Engineer: The target is the putative adenylyltransferase/sulfurtransferase MoeZ from Pirellulaceae, possibly just one domain of it: MLTWKTVSYSFIAATLFVVQSQAQDKPTHTKDTLNDVKENVKSGKAVIVDVREPAEWEAGHVAGAIHLPKSQLDDKAKLADLIKKLDKNKIIYTHCKGGGRALTCGELLKKEGYDVRPLKPGYQQLIDSGLEKAK

The starting design is a 73-residue minibinder: SSAEQDRIIERFRAELQRSQRQGTSVEEVAALLDEVNRYLARKDLITPAQQKRLSDIKYDLMDLKDLRKRAEQ

How does it sit?

Analyst: Every structure and outcome here reflects a computed view of the interface, with nothing measured in a lab. The binder docks through helix 3. Its Asp63 hydrogen-bonds to the backbone of target Gly98, Gly100 and Arg101, and forms a salt bridge with that arginine, which binder Met62 also touches. Binder Asp60 pairs with target Lys97, and binder Tyr59 rests against target Glu53 and Glu56. Farther along, binder Asp66 and Leu67 meet target Gly100, and binder Arg70 reaches target Pro27.

Engineer: What does the binder swap M62Y do?

Analyst: The modelled interface is essentially unchanged, so the starting design remains the current lead. Tyrosine lies against target Arg101 as methionine does, and its ring finds no new partner.

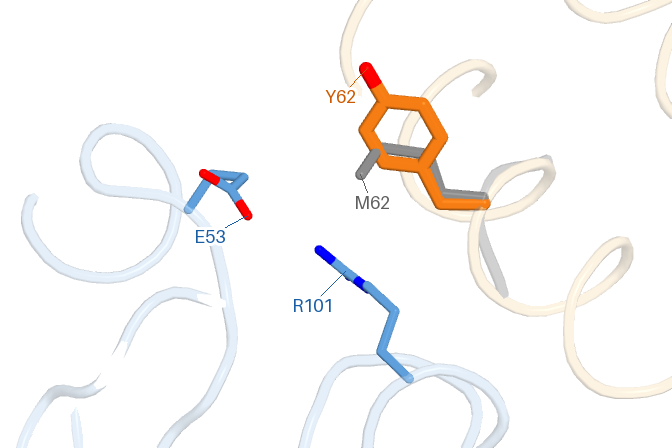
M62Y, with the old side chain gray, the new one orange, and target Glu53 and Arg101 blue. The close-ups each come from a single predicted structure, whose polar contacts are dashed; only those that persist from model to model count as bonds in the text.

Engineer: And D66E?

Analyst: The modelled interface improves, and this becomes the current lead. Binder Asp66 touches target Gly100 and hydrogen-bonds to Thr104. Glutamate keeps both interactions, adds packing against target Lys70, Arg101 and Thr104, and forms a salt bridge with Lys70. Its extra methylene probably brings the negative charge within reach of that lysine.

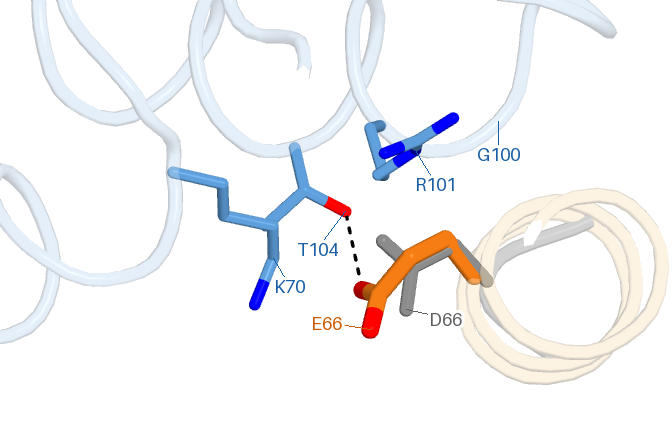
D66E beside target Lys70, Gly100, Arg101 and Thr104.

Engineer: How does L67Y fare?

Analyst: It makes little difference, and leucine stays. Leucine touches only target Gly100, whereas tyrosine also covers His29, Gly98, Gly99 and Leu103 and hydrogen-bonds to the Gly98 and Gly100 backbone. Binder Met62 gains contact with target Glu53, too. However, target Lys97 loses its packing with binder Asp60 and its backbone hydrogen bond to binder Asp63, while binder Lys69 approaches the like-charged target Lys70. The gains and losses may cancel.

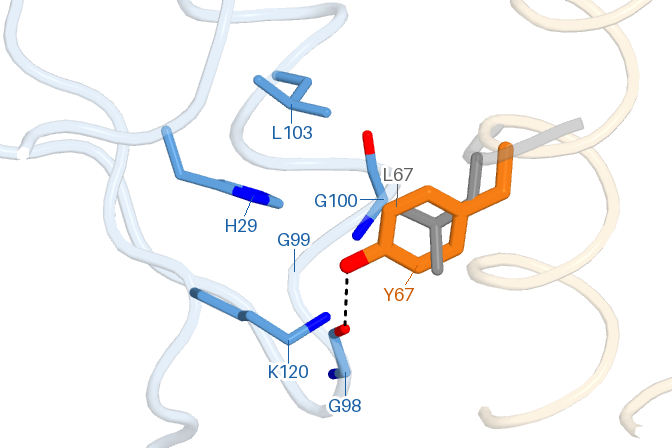
L67Y among target His29, Gly98, Gly99, Gly100 and Leu103.

Engineer: What about S55I?

Analyst: The modelled interface deteriorates, so the swap is dropped. Neither serine nor isoleucine at this helix 3 position keeps a lasting contact with the target, so the contacts leave the result unexplained.

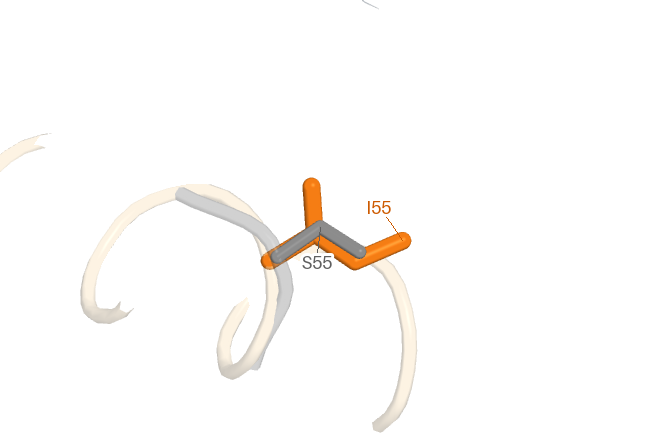
S55I, with no target residue near enough to draw.

Engineer: What happens with R70I?

Analyst: This step improves the modelled interface and joins D66E in the current lead. Binder Arg70 touches target Pro27 and, in the D66E design, hydrogen-bonds to Thr104. Isoleucine gives up that bond but settles against both Pro27 and Leu103. A nonpolar side chain plausibly suits this hydrophobic patch better than a charged one.

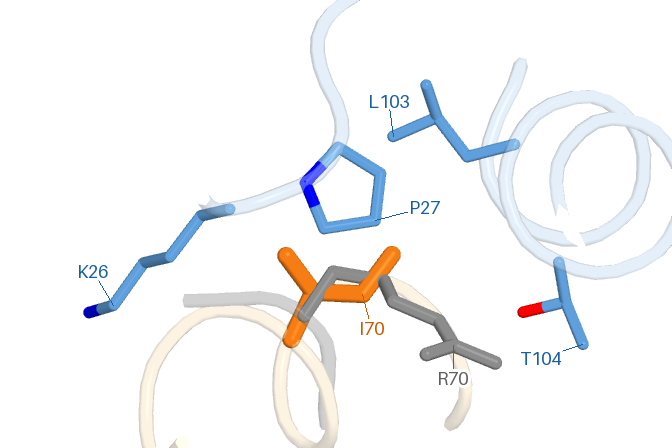
R70I near target Lys26, Pro27, Leu103 and Thr104.

Engineer: And E66K?

Analyst: The modelled interface deteriorates sharply, and glutamate stays. The variant has no reliable placement, so its contacts cannot be read. The likely cause is that a positive charge replaces the salt-bridge partner of target Lys70, with target Arg101 also close by.

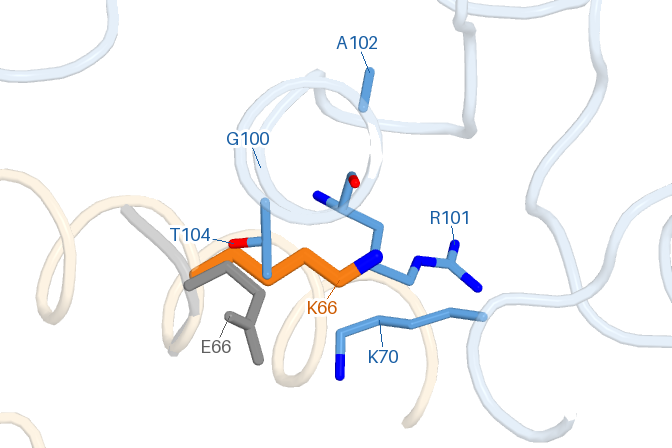
E66K laid onto the earlier design's pose, with target Lys70, Gly100, Arg101 and Thr104.

Engineer: What comes of Y59G?

Analyst: The modelled interface holds steady, and the current lead keeps tyrosine. Glycine loses the ring's contact with target Glu56, while a backbone hydrogen bond to target Arg101 appears. That suggests the ring is dispensable, though the new bond may compensate.

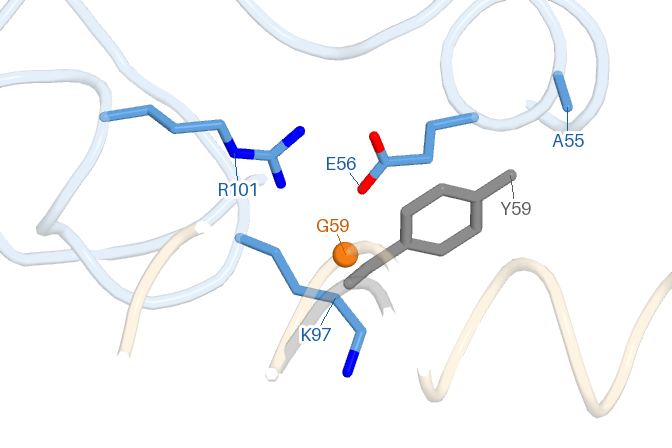
Y59G with target Ala55, Glu56, Lys97 and Arg101.

Engineer: And Y59F?

Analyst: The result is level with the current lead, which stands. Phenylalanine retains the contact with target Glu56 and also touches Glu53, so the tyrosine hydroxyl seems to contribute little.

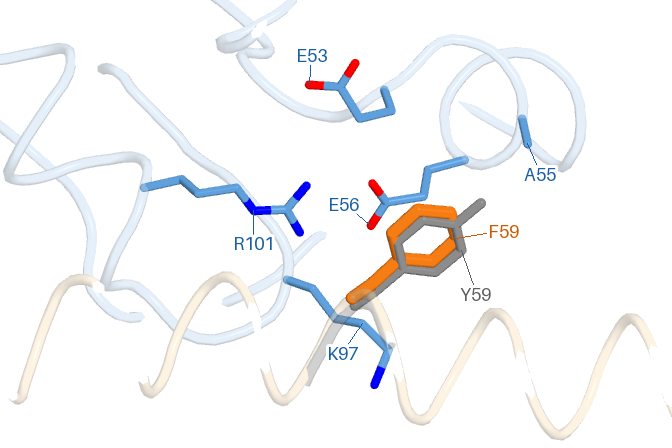
Y59F beside target Glu53, Glu56, Lys97 and Arg101.

Engineer: What about Y59K?

Analyst: It brings a large deterioration and is discarded. Where the tyrosine design rests against target Glu56, this one cannot be placed with confidence. That glutamate might look like a partner for lysine, but target Lys97 and Arg101 are also nearby, and their repulsion may dominate.

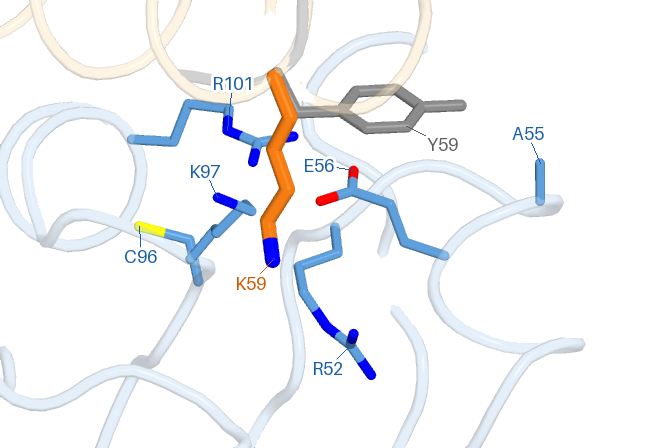
Y59K overlaid on the earlier design's pose, near target Arg52, Glu56, Lys97 and Arg101.

Engineer: How does I70W compare?

Analyst: The modelled interface is about as good, so isoleucine remains. Tryptophan keeps target Pro27 and Leu103, extends to Thr104 and Glu107, and hydrogen-bonds to Thr104. Covering the nonpolar patch appears to matter more than reaching beyond it.

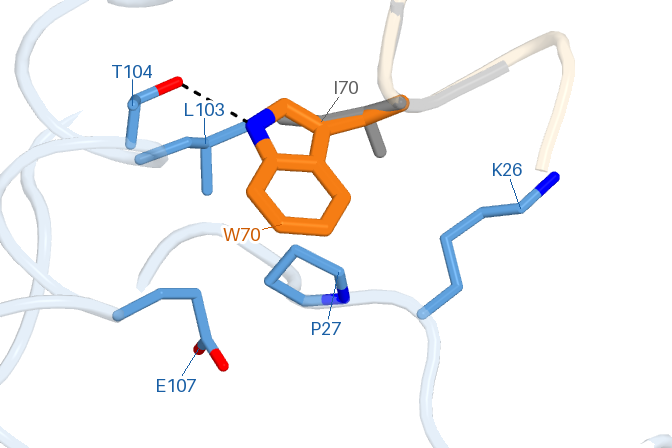
I70W with target Pro27, Leu103, Thr104 and Glu107.

Engineer: And I70V?

Analyst: There is no clear change, and the swap is not kept. Valine still reaches target Pro27 and Leu103, so a smaller hydrophobic group apparently suffices. Elsewhere, binder Lys69 nears target Lys70, and target Lys97 loses its packing with binder Asp60 and its backbone bond to binder Asp63, without evident cost.

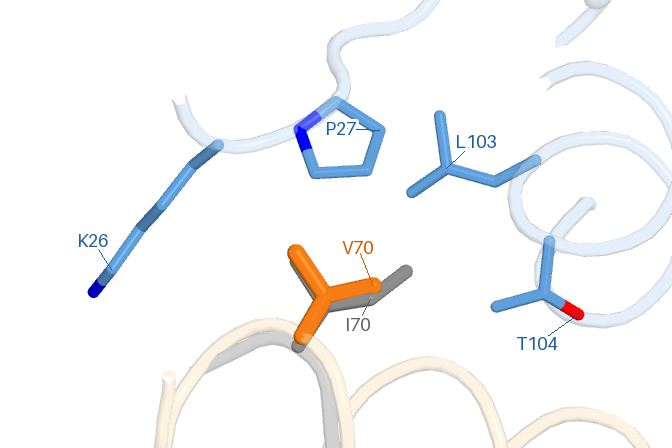
I70V beside target Lys26, Pro27, Leu103 and Thr104.

Engineer: What does Q73L do?

Analyst: It leaves the modelled interface about level, and glutamine stays. In the loop at the binder's tip, Gln73 only grazes target Lys26 and Pro27. Leucine sits more fully against Lys26, while binder Asp63 loses its bond to the target Lys97 backbone.

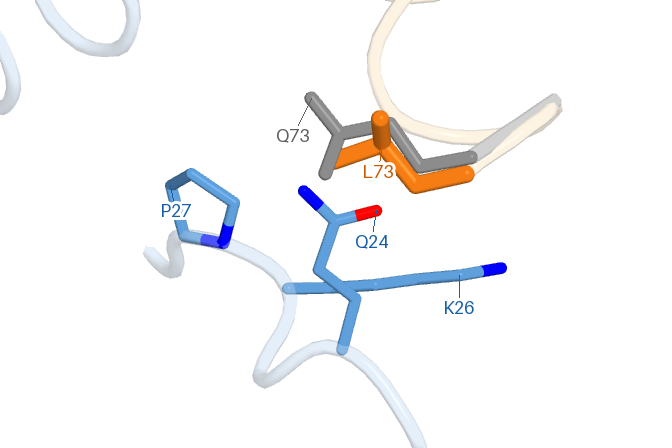
Q73L near target Gln24, Lys26 and Pro27.

Engineer: What about D63H?

Analyst: The modelled interface deteriorates severely, so aspartate is retained. In the current lead, binder Asp63 hydrogen-bonds to the backbone of target Lys97, Gly98, Gly100 and Arg101 and pairs with the arginine's charge. With histidine, no dependable docking emerges. Glycine-rich loops at the start of a helix often cradle anions with their backbone NH groups, and a bulkier, largely neutral ring probably cannot fill that role.

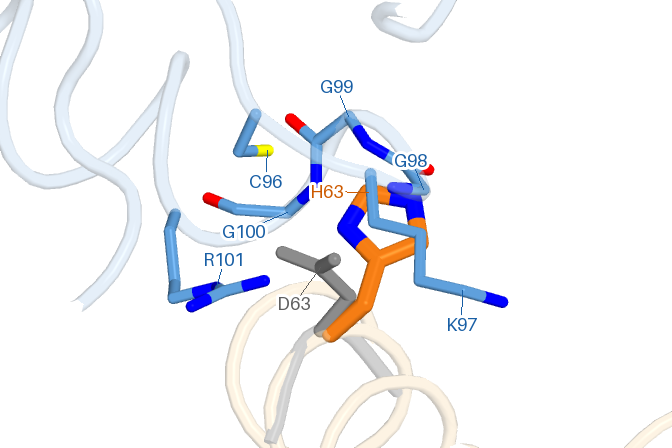
D63H laid onto the earlier design's pose, with target Cys96 through Arg101.

Engineer: And D56E?

Analyst: This step is neutral and is left behind. Aspartate and glutamate at this spot on binder helix 3 both merely brush target Lys97, so the added length gains no firm contact.

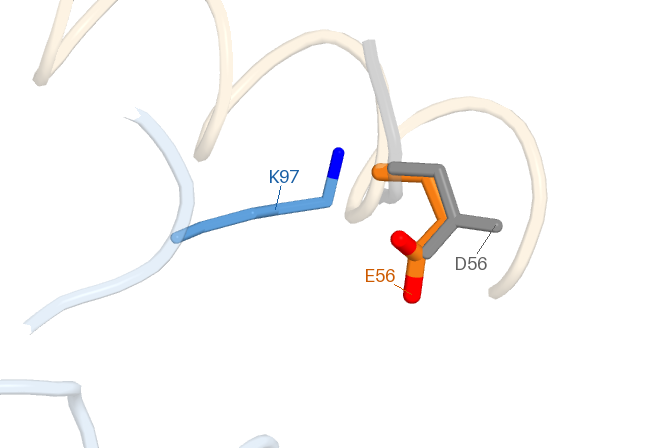
D56E beside target Lys97.

Engineer: How does Y59R fare?

Analyst: The modelled interface deteriorates greatly, and tyrosine stays. Its contact with target Glu56 gives way to an uncertain placement of the whole binder. Since glycine and phenylalanine are tolerated while lysine and arginine are not, positive charge is the likeliest problem.

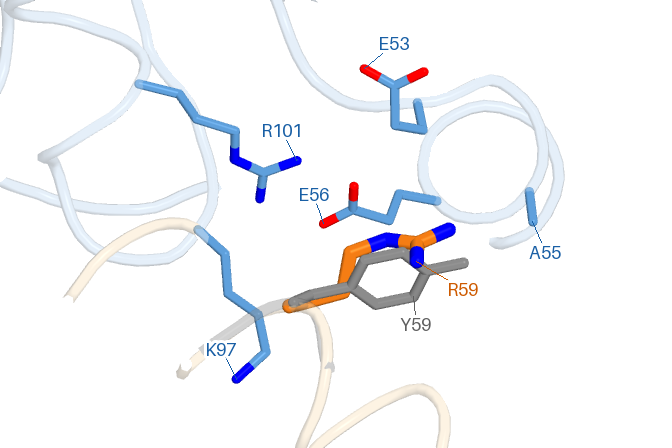
Y59R overlaid on the earlier design's pose, with target Glu53, Glu56, Lys97 and Arg101.

Engineer: What happens with E66W?

Analyst: Here the modelled interface deteriorates, and the current lead stands. Tryptophan still touches target Lys70, Gly100 and Thr104, but lacks glutamate's salt bridge, hydrogen bond and Arg101 contact. Binder Met62 also loses target Arg101, while binder Tyr59 gains target Glu53. Bulk seems a poor substitute for complementary charge.

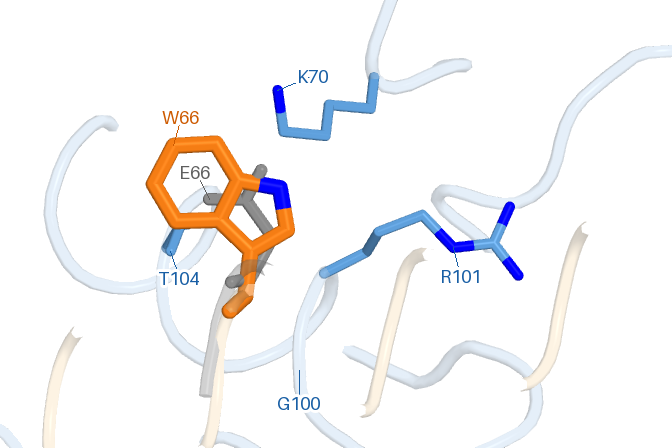
E66W among target Lys70, Gly100, Arg101 and Thr104.

Engineer: Which design comes out best overall?

Analyst: The one carrying D66E+R70I, whose interface is confidently predicted and greatly improved over the start: SSAEQDRIIERFRAELQRSQRQGTSVEEVAALLDEVNRYLARKDLITPAQQKRLSDIKYDLMDLKELRKIAEQ

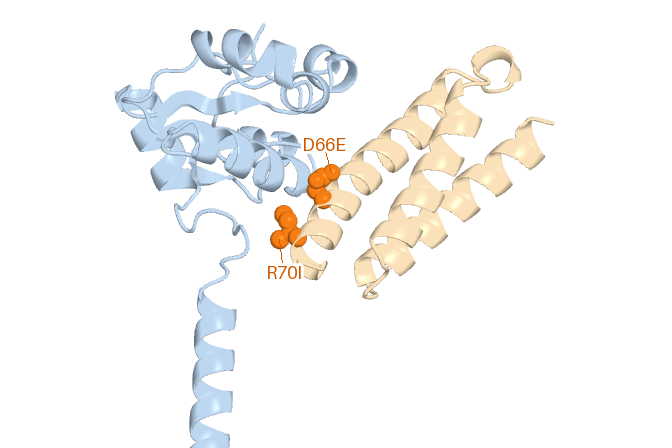
The whole final complex, with the target pale blue, the binder pale orange and the D66E+R70I side chains as orange spheres.

Engineer: What does this target want from a binder?

Analyst: The predictions favor a helix that presents acidic side chains to the target's glycine-rich loop and its basic neighbors. Binder Asp63 appears to be the anchor, engaging the loop backbone and target Arg101. Binder position 66 does best with glutamate, long enough to reach target Lys70. Binder position 70 favors a hydrophobic group against target Pro27 and Leu103, with isoleucine, valine and tryptophan performing similarly.

Binder Asp60 pairs with target Lys97, and the backbone of binder Ala71 bonds to target Lys26, though neither position is varied here. Binder Met62 and Leu67 supply packing that tyrosine does not improve overall. On the binder, the predictions argue against positive charge at 59 or 66, histidine at 63, tryptophan at 66 and, for unclear reasons, isoleucine at 55.